Interviewer: The target is the bacterial sulfur carrier protein ThiS: MARLSLTINGEAHSLELETPHVESLLVALDIPSQKGVAVAVDDRVVPRSQWASTPISNGQHIEIIRATQGG

The starting binder is a nanobody: QVQLQESGGGLVQAGGSLRLSCAVSGSGVIILDMDWYRQAPGKQRELVASLLRGGSTEYADSVKGRFTITRDNAKNTVYLQMNSLKPEDTAVYYCHAEALARADLDLFLHYWGQGTQVTVSS

Predicted complex (target, then binder):
């Protein structure tokens, strides 16, 4: 278990994750892994195929992007 | 579809300045990064500057401290301010965008402008 302090969509979060990767973060936030979601870590979008292997660290900025999000 | 149109190129003496513009038009995408590339005759196209979706910037070592990439969201336009220009900056400069299709966020799209010539005389 790893406790991480992150900024997610501009708001501070403190979370405990089994593995500190993008996929585990999305599970912890109860975000469905549907085609309508994209994720950026520190301003770079992480492709869905890389979510399980992309590490996250304390202090990083995460953006959850939805298809219906305004431009 | 998205279209990119560069402007602002020209002939300038060494030590001078130019500002390139890239007007972005179209719909159906979420813009991620906006970049400037350049290609000198006989050389490969090289990344010059990037403006990431979150506002972070990155520059090639050869232009750091001299070039600045910015965006005006009201005008939907990206700029490259080029100061202290050198003859080795002579190239065609291309605007590039990486985007996600709104219909499929797993689909990465790439758009290129037609380029604008910058010529720096000694």
């Amino acid at each position: 278990m790893a406790r991480l302090s992150l900024t997610i969509n501009g708001e501070a979060h403190s979370l405990e994750l089994e593995t500190p990767h993008v996929e585990s973060l999305l599970v912890a936030l109860d975000i469905p892994s549907q085609k309508g979601v994209a994720v950026a870590v520190d301003d770079r979008v992480v492709p869905r195929s890389q979510w399980a292997s992309t590490p996250i660290s304390n202090g990083q900025h995460i953006e959850i992007i939805r298809a219906t999000q305004g431009g | 579809q998205v279209q990119l149109q560069e402007s602002g190129g020209g002939l300038v003496q060494a030590g001078g300045s130019l500002r390139l513009s890239c007007a972005v038009s179209g719909s159906g995408v979420i813009i991620l990064d906006m970049d400037w590339y350049r290609q000198a005759p006989g050389k490969q196209r090289e990344l010059v500057a990037s403006l990431l979706r979150g506002g972070s910037t990155e520059y090639a070592d050869s232009v750091k401290g001299r070039f600045t990439i910015t965006r005006d969201n009201a005008k939907n336009t990206v700029y490259l301010q080029m100061n202290s220009l050198k003859p080795e900056d002579t190239a065609v400069y291309y605007c590039h965008a990486e985007a996600l299709a709104r219909a499929d966020l797993d689909l990465f799209l790439h758009y290129w402008g037609q380029g604008t010539q910058v010529t720096v005389s000694s």

How does it sit on ThiS?

Designer: All structures and outcomes here are computed, and none is backed by experiment. Numbering runs sequentially along each chain, without an antibody scheme.

In the binder's CDR1 loop, Leu32 rests on target Val45. In CDR2, Leu52 lies against target Asp43 and Arg44, Ser56 hydrogen bonds to that aspartate, and Arg53 and Glu58 form salt bridges with target Glu63 and Arg44, respectively.

In CDR3, Arg102 hydrogen bonds to the backbone of target Ala67 and Gln69, and Leu105 nestles among target Gly36, Val37, Ala38, Arg66 and Ala67. The same loop pairs Asp106 with target Arg48 and lays Phe108 over target Val45 and Pro47.

Interviewer: How does the binder replacement Leu32Ile compare with the starting design?

Designer: It probably outperforms it, and becomes the parent sequence. Isoleucine keeps the contact with target Val45, while binder Ser56 gains packing against target Asp43. Branching closer to the backbone may fit this hydrophobic spot better.

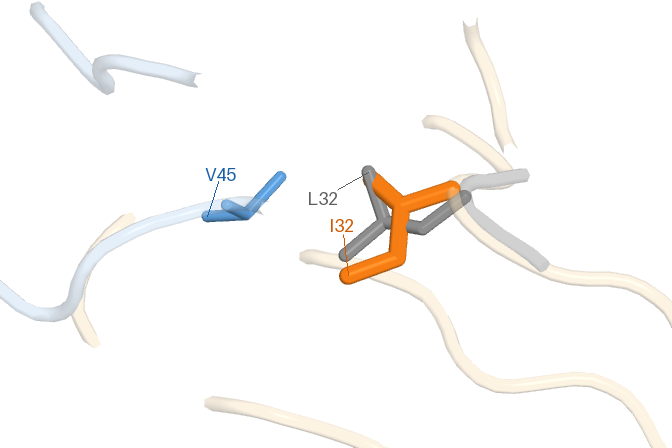
Leu32Ile beside target Val45, with the old side chain gray, the new one orange and the target blue. Each close-up shows one of several predicted models, with close polar atoms joined by dashes; the discussion ignores those that don't recur across predictions.

Interviewer: What happens to binding when the binder carries Gly54Ala?

Designer: It probably deteriorates sharply. Gly54 in CDR2 only grazes target Asp43, and the alanine variant has no reliable placement on ThiS. The loop may need a backbone shape that glycine allows, or lack room for a side chain.

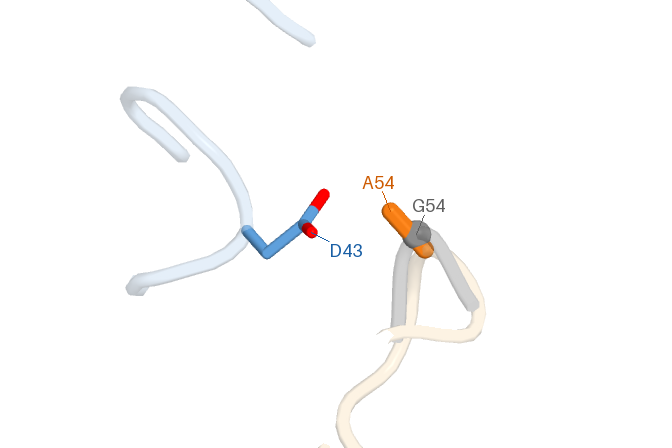
Gly54Ala beside target Asp43.

Interviewer: Is it fair to say that Ile31Leu outperforms the parent sequence?

Designer: No, it is predicted to underperform. Ile31 in CDR1 merely brushes target Gly71, and the variant's position is uncertain. So faint a contact does not explain the loss.

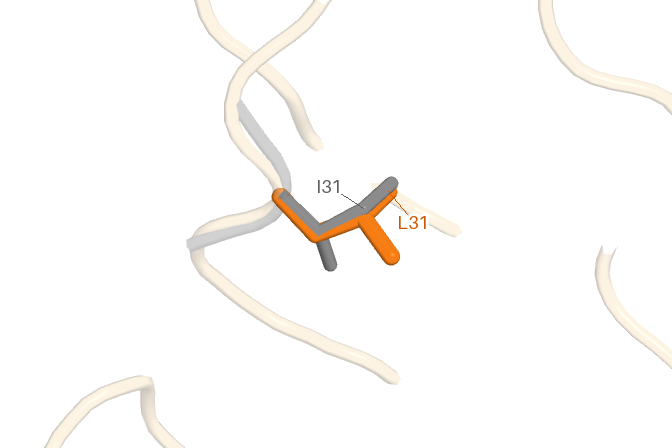
Ile31Leu, with no target residue near enough to be drawn.

Interviewer: Does Asp33Glu/Leu100Val bring stronger binding?

Designer: No, predicted binding weakens greatly. Binder Asp33 hardly meets target Asp43, while Leu100 in CDR3 leans on target Val45. The variant gives no dependable arrangement. A longer acid might approach the target's negative charge, and valine might fall short of its partner, but these effects cannot be separated.

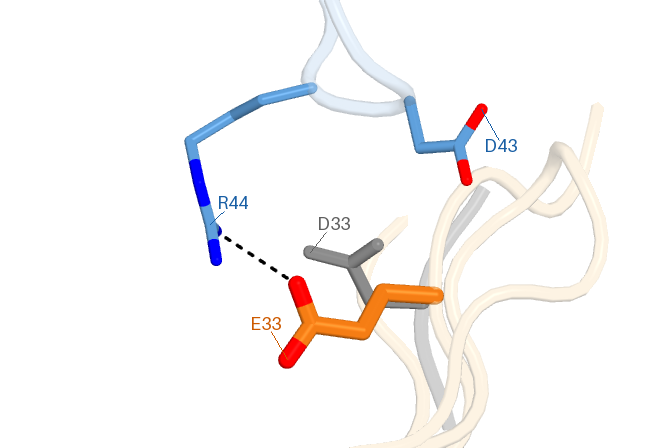
Asp33Glu with target Asp43 and Arg44.

Interviewer: Does Ile30Arg reduce binding?

Designer: Yes, a large reduction is predicted. Ile30 in CDR1 makes a hydrophobic contact with target Ile65, and with arginine the complex is unresolved. A long, charged side chain is presumably a poor partner for that nonpolar surface.

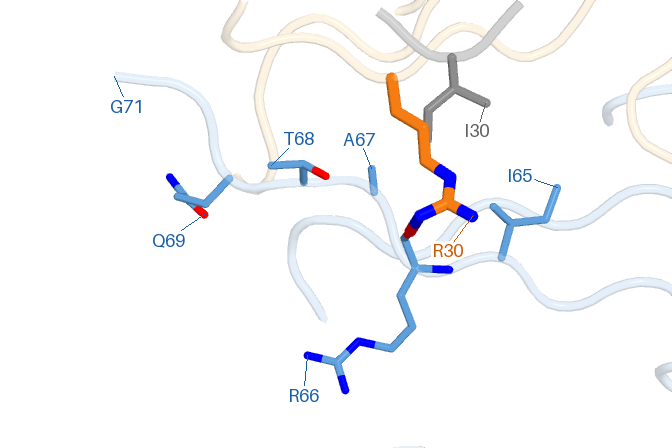
Ile30Arg with target Ile65, Arg66, Ala67 and nearby residues.

Interviewer: What happens to affinity with Leu52Trp/Ser56His?

Designer: Predicted affinity falls steeply. In the parent sequence both residues touch target Asp43, the serine through hydrogen bonds as well as packing, and the leucine also meets target Arg44. No trustworthy pose emerges for the variant. The rings may crowd this patch, though either replacement could be responsible.

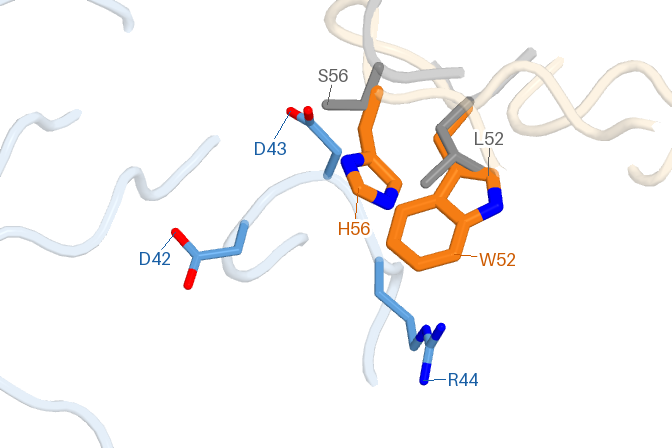
Leu52Trp/Ser56His with target Asp42, Asp43 and Arg44.

Interviewer: How does Arg53Lys/Ser56Arg measure up against the parent sequence?

Designer: It probably underperforms by a wide margin. Binder Arg53 pairs with target Glu63, and binder Ser56 bonds to target Asp43, but their replacements cannot be placed with confidence. Positive charges look suited to these acids, so the loss suggests that shape and hydrogen bond geometry also matter.

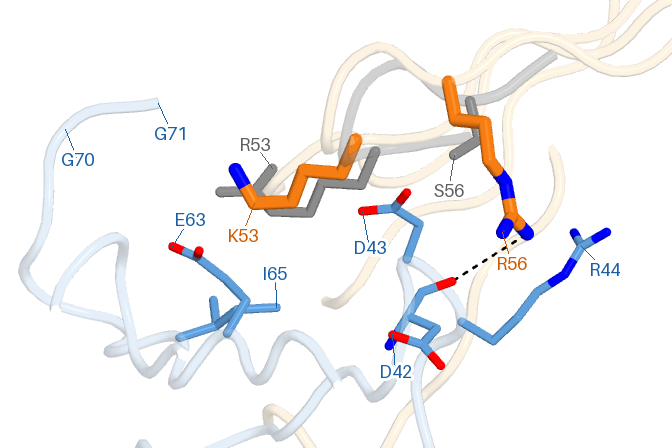
Arg53Lys/Ser56Arg with target residues including Asp43, Arg44 and Glu63.

Interviewer: What becomes of binding with Arg53Gly/Arg102Leu?

Designer: It probably deteriorates severely. Glycine cannot make the salt bridge to target Glu63, and leucine's side chain cannot donate hydrogen bonds to the backbone of target Ala67 and Gln69. The variant has no clear binding mode, and either loss might contribute.

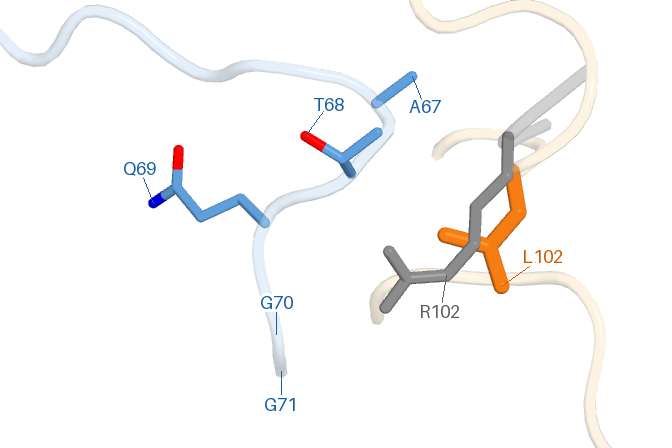
Arg102Leu laid onto the earlier design's pose, with target Ala67 through Gly71.

Interviewer: Would you say Arg102Val alone outperforms the parent sequence?

Designer: No, it is expected to do far worse, and its orientation on ThiS is uncertain. Valine is short and nonpolar, so it plausibly lacks both the reach and the donors that let arginine engage the backbone of target Ala67 and Gln69.

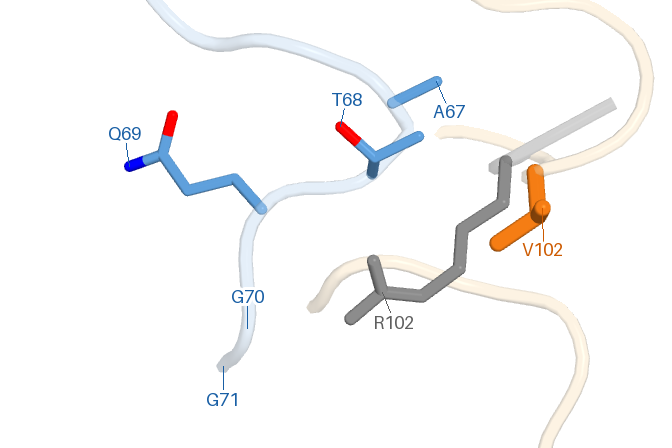
Arg102Val laid onto the earlier design's pose, with target Ala67 through Gly71.

Interviewer: Does Ile30Asp/Leu52Gln strengthen binding?

Designer: No, modelled binding becomes much weaker. Binder Ile30 rests on target Ile65, and binder Leu52 on target Asp43 and Arg44. The variant's contacts are undetermined, but both replacements put polar groups where hydrocarbon was packed, which may be costly at either site.

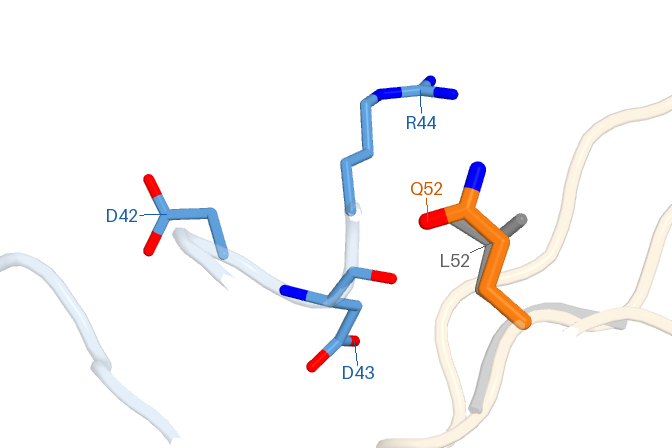
Leu52Gln laid onto the earlier design's pose, with target Asp42, Asp43 and Arg44.

Interviewer: Does Leu105Lys reduce binding?

Designer: Yes, heavily, according to the prediction. Binder Leu105 fits between the target's Gly36 to Ala38 stretch and its Arg66 and Ala67. Lysine yields no convincing complex, perhaps because it brings a positive charge into a largely nonpolar site beside an arginine.

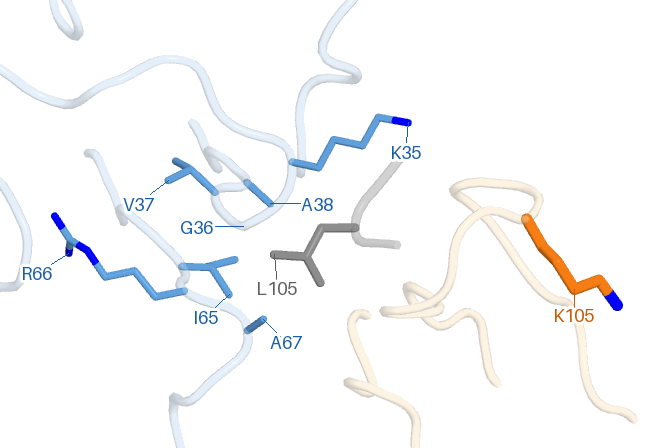
Leu105Lys with target Lys35 through Ala38 and Ile65 through Ala67.

Interviewer: Where does affinity go with Ile32Val/Leu105Gln?

Designer: It is computed to drop a long way, and the binder's placement becomes unreliable. Valine shortens the side chain touching target Val45, while glutamine brings an amide to the site around target Val37 and Ala38. A cost for polarity there would agree with the lysine result, but this pair does not isolate it.

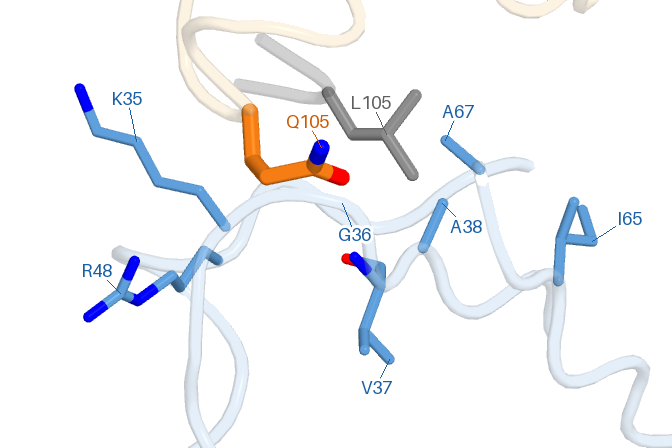
Leu105Gln with target residues including Gly36, Val37, Ala38 and Ala67.

Interviewer: How does Arg53His compare with the parent sequence?

Designer: It probably underperforms. The arginine both lies against target Glu63 and pairs with its charge, whereas the histidine variant has no well-defined pose. Histidine is shorter and mostly neutral, so it is unlikely to preserve that salt bridge.

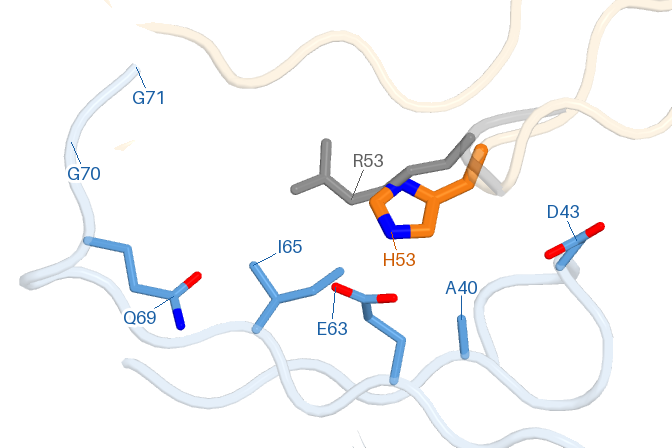
Arg53His with target residues including Asp43, Glu63 and Ile65.

Interviewer: What happens to binding with Glu58Asn/Leu105Pro?

Designer: It probably deteriorates greatly. Asparagine removes the charge that pairs with target Arg44. Proline constrains the CDR3 backbone and replaces the leucine lying against target Val37 and its neighbours. No credible arrangement results, and either change could account for that.

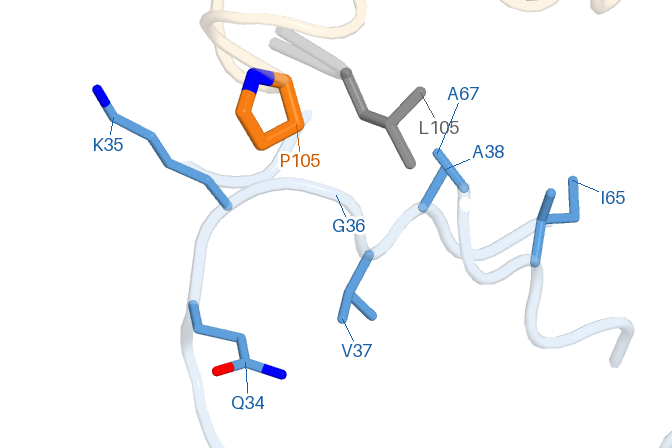
Leu105Pro with target Gln34 through Ala38, Ile65 and Ala67.

Interviewer: Is it accurate to say Ile32Phe outperforms the parent sequence?

Designer: No, it is predicted to fall far behind. Leucine and isoleucine at this binder position both touch target Val45, but the phenylalanine variant cannot be positioned reliably. Being hydrophobic seems insufficient, and the ring may simply be too bulky.

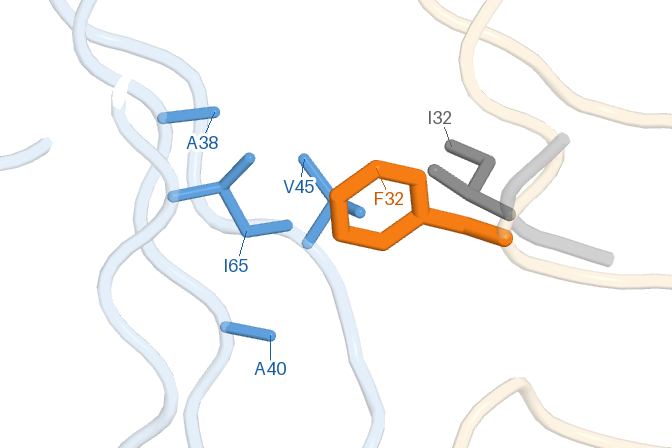
Ile32Phe with target Ala38, Ala40, Val45 and Ile65.

Interviewer: Does Arg53Lys/Gly54Arg produce stronger binding?

Designer: No, much weaker binding is expected, with no settled pose. Lysine keeps the charge facing target Glu63 but loses arginine's broad hydrogen bonding group. The other replacement removes the glycine near target Asp43, where even alanine fares badly, although the blame here cannot be divided.

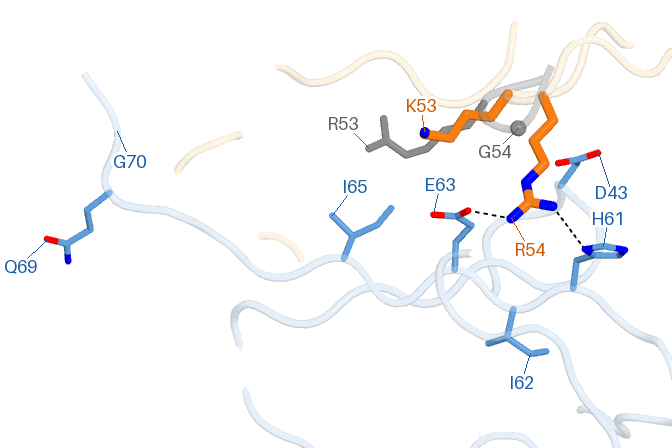
Arg53Lys/Gly54Arg with target residues including Asp43, His61 and Glu63.

Interviewer: Does Asp33Gly/Ser56Thr reduce binding?

Designer: No, it greatly increases predicted binding, and both replacements join Leu32Ile in the parent sequence. Binder Asp33 skims target Asp43, whereas Gly33 has no consistent target contact. Binder Thr56 retains serine's packing and hydrogen bonds with that aspartate, including the backbone bond.

Removing an acid may relieve repulsion, and threonine's methyl group may steady the contact while preserving the hydroxyl. Neither replacement appears alone, so the credit belongs to the pair.

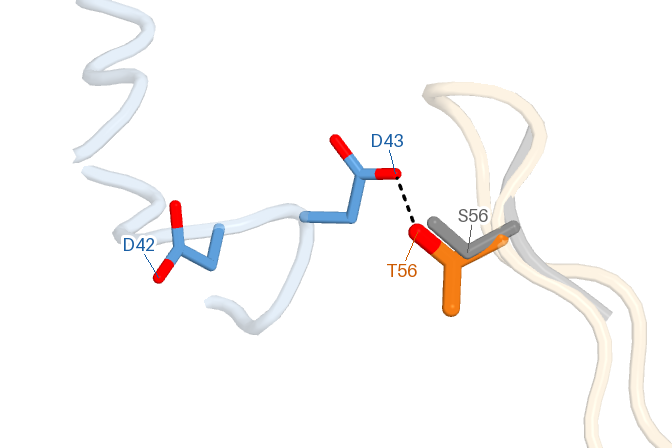
Ser56Thr with target Asp42 and Asp43.

Interviewer: What happens to affinity when Gly55Ala is introduced?

Designer: Predicted affinity falls sharply. Glycine and alanine at this CDR2 position both make only glancing contact with target Asp43, and binder Arg53 even gains packing on target Ile65. The contacts do not explain the loss, though the loop may depend on glycine's backbone freedom.

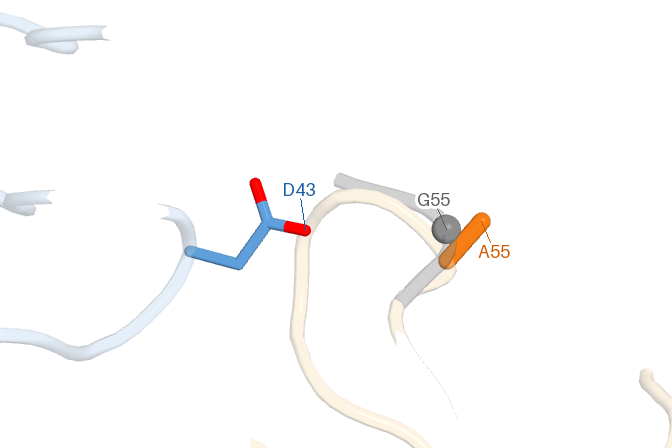
Gly55Ala beside target Asp43.

Interviewer: Which design comes out best overall?

Designer: The one carrying Leu32Ile/Asp33Gly/Ser56Thr. It is predicted to bind far better than the start, with moderate confidence in the modelled interface. Its sequence is: QVQLQESGGGLVQAGGSLRLSCAVSGSGVIIIGMDWYRQAPGKQRELVASLLRGGTTEYADSVKGRFTITRDNAKNTVYLQMNSLKPEDTAVYYCHAEALARADLDLFLHYWGQGTQVTVSS

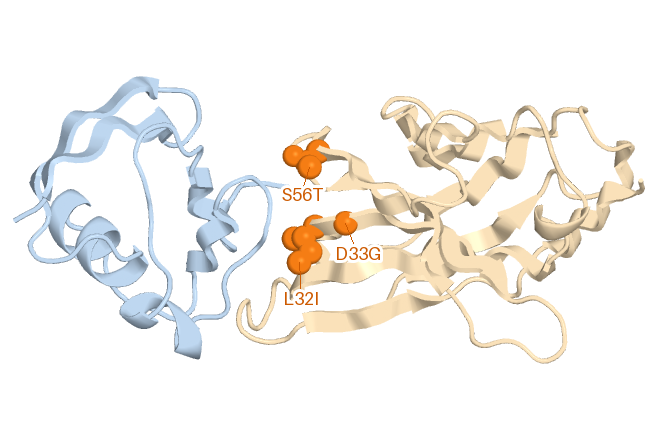
The whole final complex, with the target pale blue, the binder pale orange and Leu32Ile/Asp33Gly/Ser56Thr marked by orange spheres.

Interviewer: What does ThiS want from a binder?

Designer: The predictions favor closely fitted hydrophobic side chains. Binder Ile32, Leu100 and Phe108 gather on target Val45, binder Ile30 covers target Ile65, and binder Leu105 occupies the site around target Val37 and Ala38. At position 32, isoleucine is preferred to leucine and strongly preferred to phenylalanine.

Alongside that packing, the favored design pairs binder Arg53, Glu58 and Asp106 with target Glu63, Arg44 and Arg48, respectively. Near target Asp43, it keeps binder Leu52 and combines a small hydroxyl side chain at 56 with glycine in place of the acid at 33. The roles of binder Asp106 and Phe108 rest on modelled contacts alone, since no variant changes them.

The predictions argue against positive charge at binder positions 30 and 105, histidine at 53, leucine at 31, and even a methyl group on Gly54 or Gly55. They also favor keeping binder Arg102, although its hydrogen bonds are not among the final design's contacts. Against this target, a residue that makes little contact is not necessarily free to change.